The surface we are looking at is a patch of helix, strand and loop on a ribosomal L7Ae/L30e/S12e/Gadd45 family protein from Eubacteriales. An antibody Fv covers it.

Here is the target: MDTDTLGPSSVVGFKQVIRGLKSNLFKQVFIALDADKHIKTLIEEEADKKSVDVVYINTKEELGKLCGIEINAAAAALLK

And here is our starting design: VH: QVQLQESGPGLVKPSETLSLTCTVSGFSIDSDKLHWVRQAPGKGLEWLGVIKNSAYAHYNTPFTSRLTISVDTSKNQFSLKLSSVTAADTAVYYCARERHPGIAHWGQGTLVTVSS VL: EIVLTQSPDFQSVTPKEKVTITCRASQSVNMLLHWYQQKPDQSPKLLIKHTSDSLSGIPSRFSGSGSGTDFTLTINSLEAEDAATYYCQQSYILHTTFGQGTKLEIK

The predicted pose of the binder on its target:
């Protein structure tokens, strides 16, 4: 788990993910299940509008590690 | 808006095949989990199986030899066939859609009675 | 197979009291545990997803908590319309399962 990261085509952070979804920039988004309901709901709605796959990660800590950062991440995405 | 509607015969004879169709609208069935769930009179919910991405079916263990779930994308339908039915298969049958975790959309249900 | 065991099977309850329903999983389902309400002659209705996320339109008296193997649905200040059967369901694996149900009736 800790050896895998999303790589240089990734974007981290709720605001950046929402902004990029609205601009149709992503092929896939990631949501931490322990993120705030508001965050999860908004990302799911925008991803559905753009037909973008959603992948669920158990915790913000795990998603942060997947993004290669030392802090928690509620959301992340991969660029097209 | 998402809608699911079950259809099929309400009466099936023992040993025959129960066949139901769920007609869907308001979503693409290619990327979703589509479930069949039943409920015998006075009993709890019993999950029968799911078809994922119009291709990958998985069935509850007691039904693996008798149950087939399939999709017809051209008609926006998915179907259930349950062979060799007995009175124990009498139930209300629901089709249901799961796009994100949690089954948010359900059909109204259709009662199927297995009786001579 | 992940078995979900609810408790209690049945409870007769007084309006305005707090009701707690539990769901125990035979192995961890992380946060992928959902709650449904079913009234007589109706389809199940998703109340809470991801353990604690109430769906739009669900009264605030309903809340969910837990993680891993132990989960709770709480109804604070029960109302008469809450008489129903409640089910938990895990979607952690494709082979999803439901709890056996908890029927609530009003005294």
């Amino acid at each position: 788990m800790d050896t895998d990261t999303l790589g240089p085509s990734s974007v981290v952070g709720f605001k950046q993910v929402i902004r990029g979804l609205k601009s149709n920039l992503f092929k896939q988004v990631f949501i931490a299940l322990d993120a705030d309901k508001h965050i999860k709901t908004l990302i799911e709605e925008e991803a559905d509008k753009k037909s973008v796959d959603v992948v669920y990660i158990n915790t913000k800590e795990e998603l942060g590690k997947l993004c290669g950062i030392e802090i928690n991440a509620a959301a992340a995405a991969l660029l097209k | 808006q998402v809608q699911l509607q079950e259809s099929g015969p309400g009466l099936v004879k023992p040993s025959e095949t129960l066949s139901l169709t769920c007609t869907v609208s308001g979503f693409s069935i290619d990327s979703d989990k589509l479930h069949w769930v039943r409920q015998a009179p006075g009993k709890g919910l019993e999950w029968l199986g799911v078809i994922k991405n119009s291709a990958y079916a998985h069935y509850n263990t007691p039904f693996t030899s008798r149950l087939t779930i399939s999709v017809d994308t051209s008609k926006n339908q998915f179907s259930l066939k349950l062979s060799s039915v007995t009175a124990a298969d009498t139930a209300v049958y629901y089709c249901a859609r799961e796009r994100h975790p949690g089954i948010a959309h359900w059909g109204q249900g259709t009662l199927v009675t297995v009786s001579s | 197979e992940i078995v979900l065991t609810q408790s209690p099977d049945f409870q007769s309850v007084t309006p305005k009291e707090k009701v707690t329903i539990t769901c125990r999983a035979s192995q961890s389902v992380n946060m992928l545990l959902h709650w449904y309400q079913q009234k007589p002659d109706q389809s199940p209705k998703l109340l809470i997803k991801h353990t604690s996320d109430s769906l739009s339109g669900i009264p605030s008296r309903f809340s969910g908590s837990g993680s891993g193997t132990d989960f709770t649905l709480t109804i604070n200040s029960l109302e008469a319309e809450d008489a129903a059967t409640y089910y938990c369901q895990q979607s952690y694996i494709l082979h999803t399962t439901f709890g056996q149900g908890t029927k609530l009736e009003i005294k």

The target's helix offers charges: Lys37, Lys40, Glu44 and Asp48. Val54 and Tyr56 lie in a strand, and Leu33, Asp34 and Asn58 in loops. I label antibody residues heavy or light, numbered sequentially along each chain; unlabelled residues are the target's. Every structure and outcome here is a computational estimate, and nothing has been measured. Each trial edits the best design so far, the parent sequence.

## Trial 1: Light 30

We begin with histidine in place of light Asn30, which rests against Asn58 from CDR-L1. The edit leaves predicted affinity about as it is, so the parent sequence stays. Histidine touches Asn58 too, apparently doing the same job.

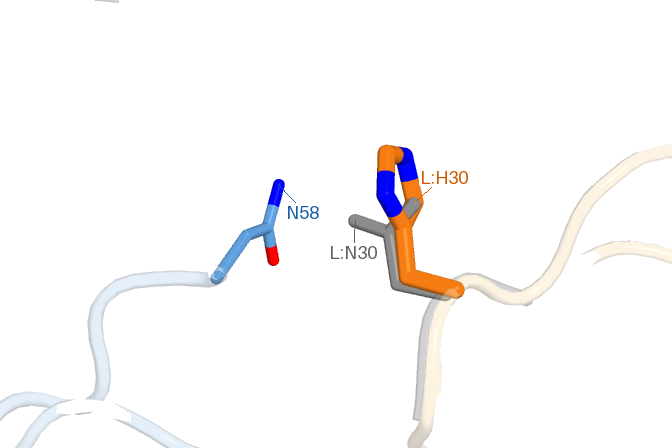
Histidine (orange) replaces light Asn30 (gray) beside the target's Asn58 (blue). Only one of the repeated predictions is pictured each time, with dashes for its possible hydrogen bonds; the discussion ignores those that don't recur across predictions.

## Trial 2: Heavy 101 and light 54

Next comes isoleucine in place of heavy Pro101, which lies against Tyr56 from CDR-H3, and lysine in place of light Ser54, whose CDR-L2 backbone hydrogen-bonds to Lys37. The prediction is a less potent binder. No reliable pose emerges, so contacts cannot tell us why.

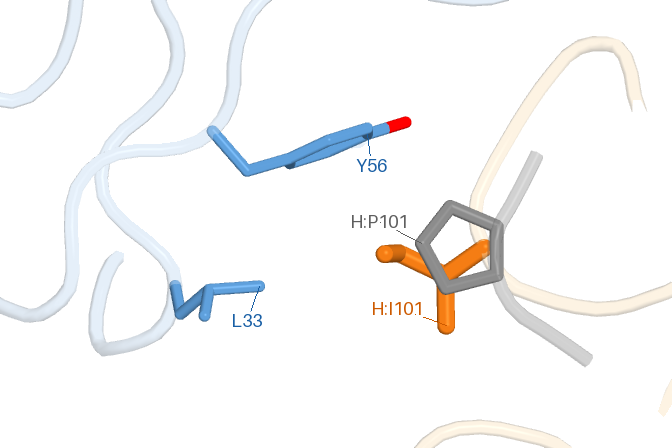
Isoleucine replaces heavy Pro101 near Leu33 and Tyr56.

## Trial 3: Light 30 and 50

Now take leucine in place of light Asn30, beside Asn58, and glutamine in place of light His50, which touches Leu33 from CDR-L2. Predicted affinity stays about level. Leucine still meets Asn58, glutamine hydrogen-bonds to Lys40, and heavy Arg99 gains a bond to the Val52 backbone, while light Ser54 loses its bond to Lys37. The gains and losses may cancel.

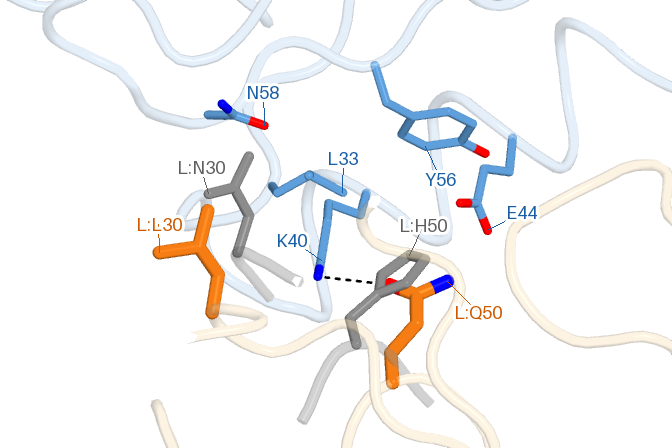
Glutamine replaces light His50 and leucine replaces light Asn30, with Leu33, Lys40 and Asn58 in view.

## Trial 4: Across four loops

Here we have phenylalanine in place of heavy His100, a CDR-H3 residue touching Glu44, Asp48 and Val54 and hydrogen-bonding to Asp48 and Tyr56. The other edits fall where there is no steady contact: serine in place of heavy Asp30, lysine in place of heavy His58 and proline in place of light His95.

Computed affinity is essentially unchanged, and we keep none of them. Phenylalanine preserves the packing without the hydrogen bonds. New links may compensate: heavy Arg97 forms a salt bridge with Asp48, and heavy Arg99 bonds to the Val52 backbone.

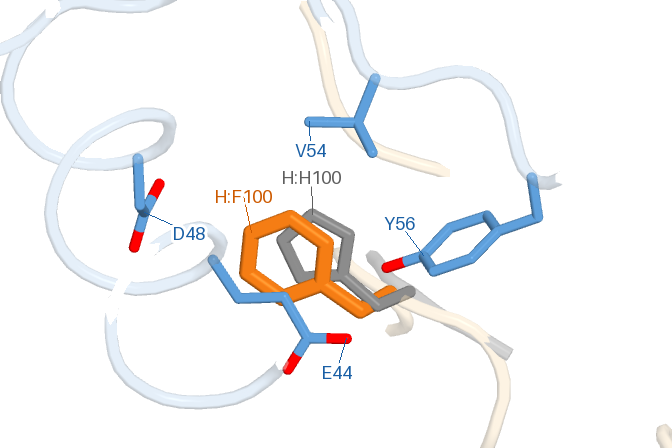
Phenylalanine replaces heavy His100 among Glu44, Asp48, Val54 and Tyr56.

## Trial 5: Light 92 and 93

Consider asparagine in place of light Tyr92 and alanine in place of light Ile93, CDR-L3 residues without lasting target contact. The modelled binder comes out more potent, and this becomes the parent sequence. Neither new residue holds on to the target either, so contacts do not explain the gain.

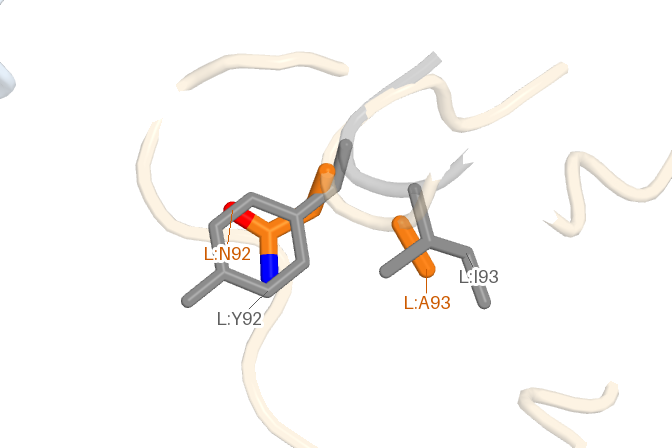
Asparagine replaces light Tyr92 and alanine replaces light Ile93, with no target residue near enough to draw.

## Trial 6: Heavy 101 and light 30

We try methionine in place of heavy Pro101, against Tyr56, and glutamate in place of light Asn30, against Asn58. Predicted affinity falls sharply. There is no dependable pose, and we cannot apportion blame between the edits.

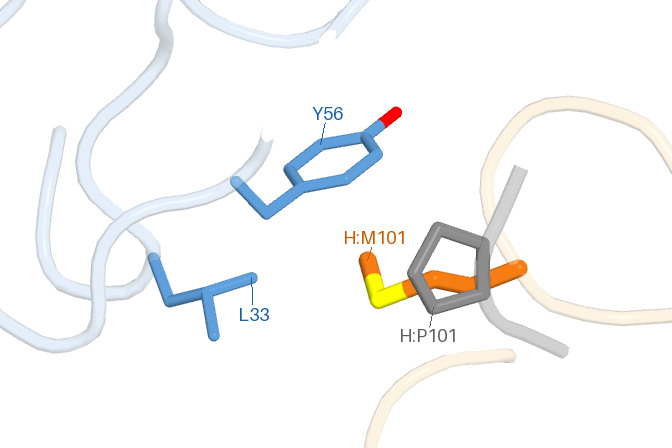
Methionine replaces heavy Pro101 near Leu33 and Tyr56.

## Trial 7: A ring at light 32

What about tyrosine in place of light Leu32, which nestles against Leu33 from CDR-L1? This greatly weakens predicted affinity. The pose is uncertain, but a bulky ring with a hydroxyl may be a poor substitute in a snug contact between leucines.

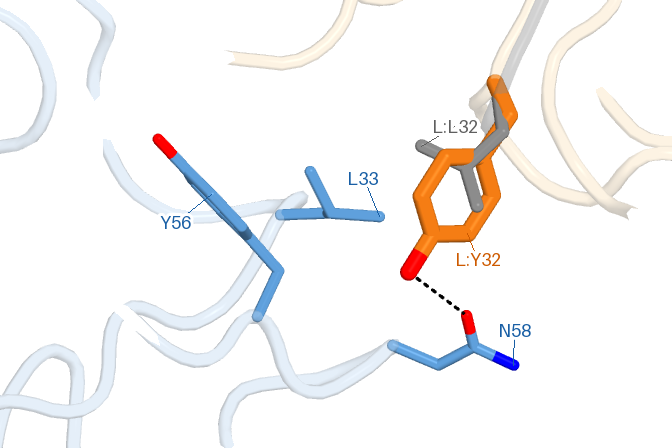
Tyrosine replaces light Leu32 near Leu33, Tyr56 and Asn58.

## Trial 8: A methyl at light 32

At that same contact with Leu33, we try alanine in place of light Leu32. The binder is expected to be less potent, again without a trustworthy pose. Since larger and smaller side chains both lose, leucine's particular fit probably matters.

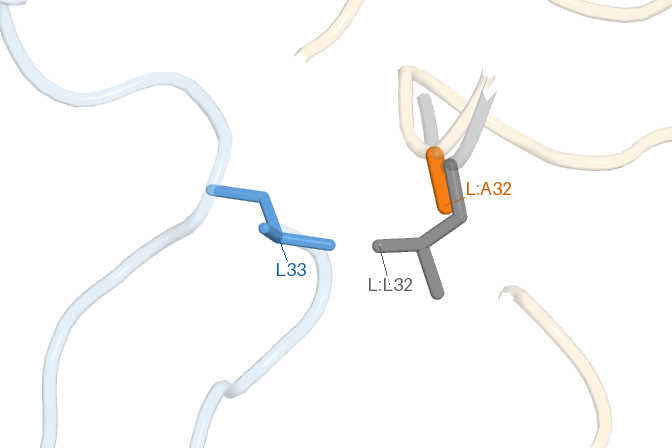
Alanine replaces light Leu32 opposite Leu33.

## Trial 9: Heavy 99 and light 49

Now we have lysine in place of heavy Arg99, in CDR-H3, and histidine in place of light Lys49, in the framework. The originals form salt bridges with Asp48 and Glu44, respectively. Predicted affinity drops steeply, and the complex cannot be placed reliably. Lysine lacks arginine's broad charged head and histidine is mostly neutral, so either bridge may suffer.

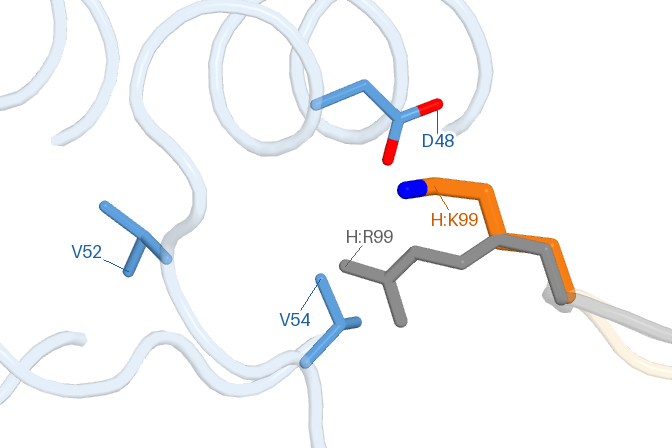
Lysine replaces heavy Arg99 near Asp48, Val52 and Val54, with the variant overlaid on the parent sequence's pose.

## Trial 10: Heavy 101 and light 49

Take tryptophan in place of heavy Pro101, beside Tyr56, and asparagine in place of light Lys49, the partner of Glu44. The pair severely weakens computed affinity. Without a firm pose, I can only suggest the lost charge, the large ring, or both.

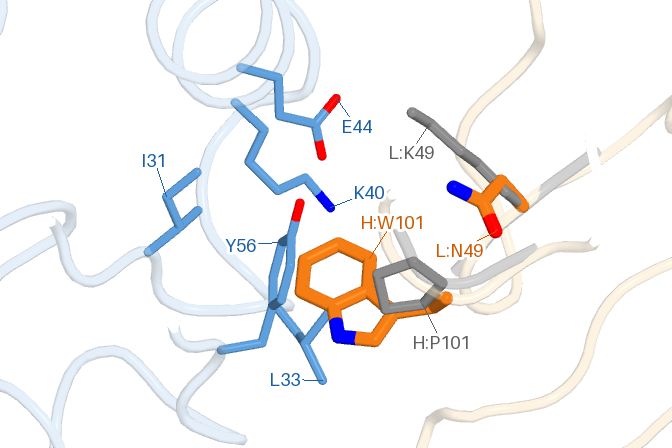
Tryptophan replaces heavy Pro101 and asparagine replaces light Lys49, overlaid on the parent sequence's pose near Leu33, Glu44 and Tyr56.

## Trial 11: Across three loops

This trial puts alanine in place of heavy Pro101, against Tyr56, and isoleucine in place of light Leu32, against Leu33. It adds lysine in place of light Asp53, which touches Lys37 and salt-bridges to Lys40, and threonine in place of light Ser54, now only grazing Lys37.

The modelled binder is far less potent, with no settled pose. A positive charge facing two target lysines is a plausible culprit, though nothing isolates it.

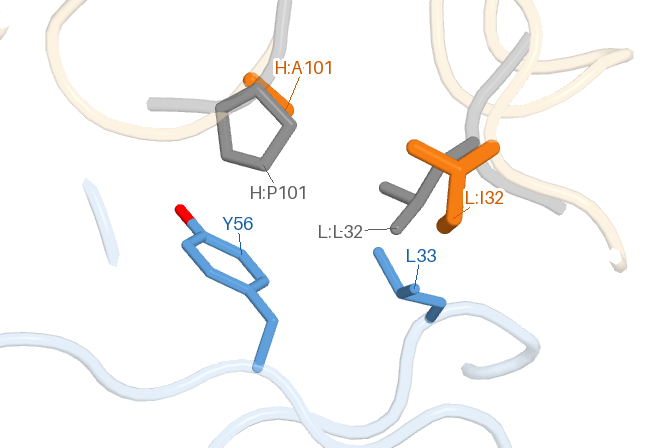
Isoleucine replaces light Leu32 and alanine replaces heavy Pro101, overlaid on the parent sequence's pose near Leu33 and Tyr56.

## Trial 12: Heavy 101 alone

We return to isoleucine in place of heavy Pro101, the neighbour of Tyr56, this time by itself. Predicted affinity goes down. Isoleucine reaches both Leu33 and Tyr56, and light His50 gains a hydrogen bond to the Leu33 backbone, but light Asn30 leaves Asn58. Perhaps the branched side chain shifts how the antibody sits; extra contacts alone guarantee nothing.

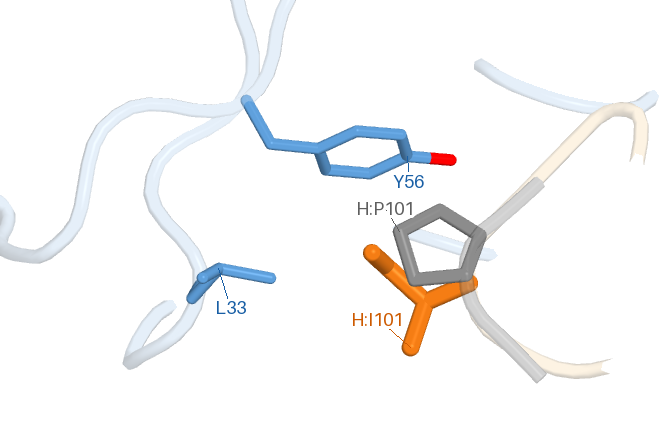
Isoleucine replaces heavy Pro101 alongside Leu33 and Tyr56.

## Trial 13: Light 31

Next is leucine in place of light Met31, which just brushes Leu33 and Asn58 from CDR-L1. The edit improves predicted affinity and joins the parent sequence. Leucine settles against Leu33 and Asp34 and makes a backbone hydrogen bond to Asn58. Being less flexible than methionine, it may seat the loop more firmly.

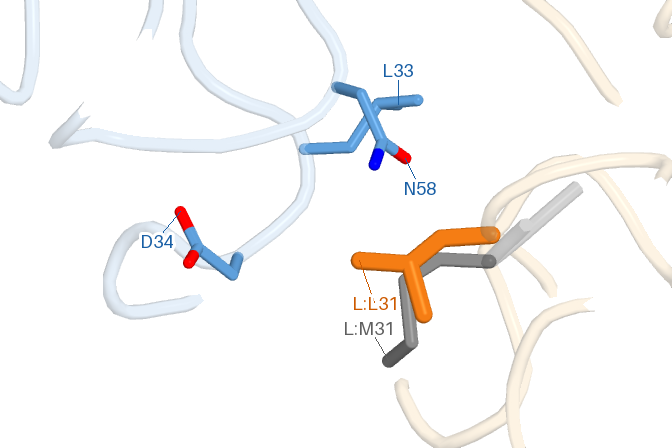
Leucine replaces light Met31 beside Leu33, Asp34 and Asn58.

## Trial 14: Two edits per chain

We put phenylalanine in place of heavy His100, now touching Glu44, Val54 and Tyr56 and bonded to Asp48 and Tyr56, and threonine in place of heavy Ala57, which has no steady contact. We also put methionine in place of light Leu31, undoing the previous edit, and leucine in place of light Ser54, backbone-bonded to Lys37.

The binder is predicted to be much less potent. Phenylalanine packs without hydrogen bonds, light Met31 disengages and light His50 loses contact with Lys40. Light Leu54 keeps the backbone bond, heavy Thr57 stays unengaged, and the arginine links from trial 4 return. Since phenylalanine is tolerated there, the reversal at light 31 is a likelier contributor.

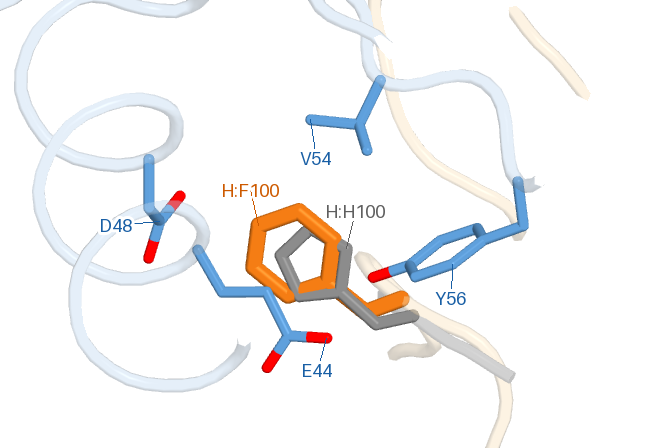
Phenylalanine replaces heavy His100 facing Glu44, Asp48, Val54 and Tyr56.

## Trial 15: Two light loops

In CDR-L1, take aspartate in place of light Asn30 and isoleucine in place of light Leu32, the contacts for Asn58 and Leu33. In CDR-L2, take glycine in place of both light Asp53 and light Ser54, which together hold Lys37 and Lys40. Predicted affinity plunges, leaving no credible pose. The glycines remove a salt-bridging group and may loosen the loop, though light 32 is sensitive too.

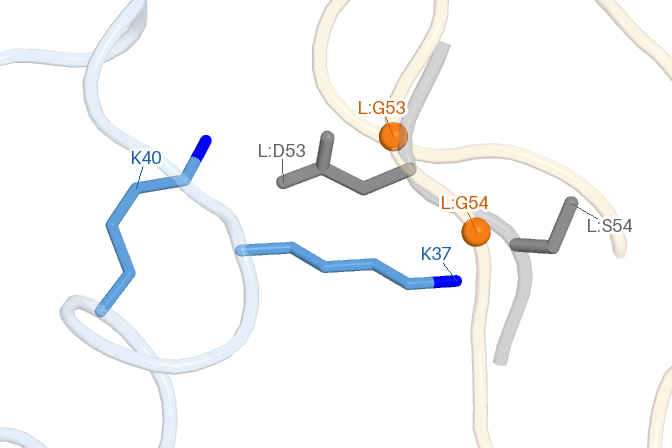
Glycines replace light Asp53 and light Ser54, overlaid on the parent sequence's pose near Lys37 and Lys40.

## Trial 16: Both chains together

Here is lysine in place of heavy Pro101, against Tyr56, and asparagine in place of heavy Ser31, which has no steady contact. With them come histidine in place of light Asn30, against Asn58, and threonine in place of light Ser54, backbone-bonded to Lys37.

Together they greatly improve predicted affinity, and we keep all four. Threonine retains the backbone bond and adds another hydrogen bond to Lys37. Lysine lies against Tyr56, histidine meets Asn58 and asparagine stays unengaged, while heavy His100 loses Val54 and light His50 stops packing against Lys40. The added bond may help, as may lysine's long, charged side chain beside an aromatic ring, but neither is tested alone.

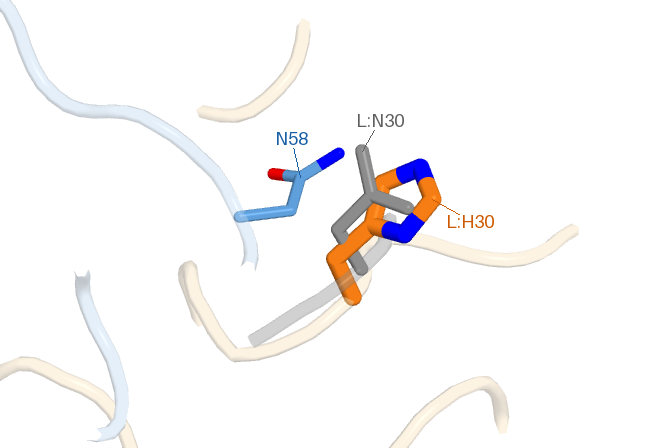
Histidine replaces light Asn30 next to Asn58.

## What this target wants

Trial 16 gives our best design, with a confidently modelled interface and predicted binding far better than at the start: VH: QVQLQESGPGLVKPSETLSLTCTVSGFSIDNDKLHWVRQAPGKGLEWLGVIKNSAYAHYNTPFTSRLTISVDTSKNQFSLKLSSVTAADTAVYYCARERHKGIAHWGQGTLVTVSS VL: EIVLTQSPDFQSVTPKEKVTITCRASQSVHLLLHWYQQKPDQSPKLLIKHTSDTLSGIPSRFSGSGSGTDFTLTINSLEAEDAATYYCQQSNALHTTFGQGTKLEIK

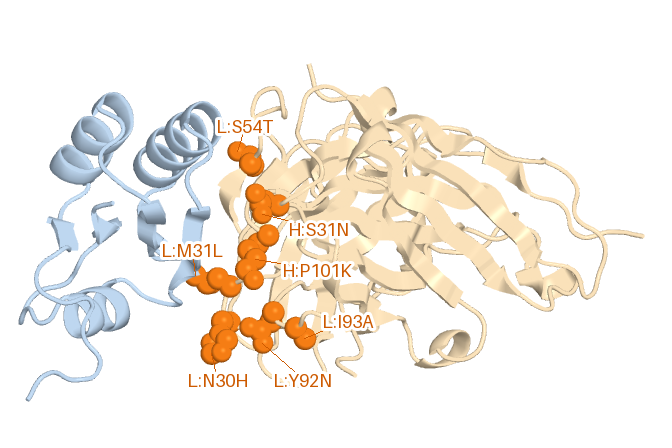
The final complex shows the target in pale blue and the binder in pale orange, with side chains changed from the start as orange spheres.

The predictions favor complementary charges along the helix: heavy Arg99 for Asp48, light Lys49 for Glu44 and light Asp53 for Lys40. Around Leu33 they favor leucines at light 31 and 32. Polar side chains complete the interface, with heavy His100 bonding to Asp48 and Tyr56, light His50 to Lys40 and light Thr54 to Lys37.

Against Tyr56, they favor proline at heavy 101 or, with its companion edits, lysine; every variant with a hydrophobic replacement there fares worse. Light 30 accepts asparagine, histidine or leucine, while acids appear only in losing combinations. Light Asn92 and light Ala93 are favored as a pair, for reasons the contacts don't show.

Above all, the predictions discourage resizing light Leu32, and every combination that edits one of those salt bridges is computed to bind far worse.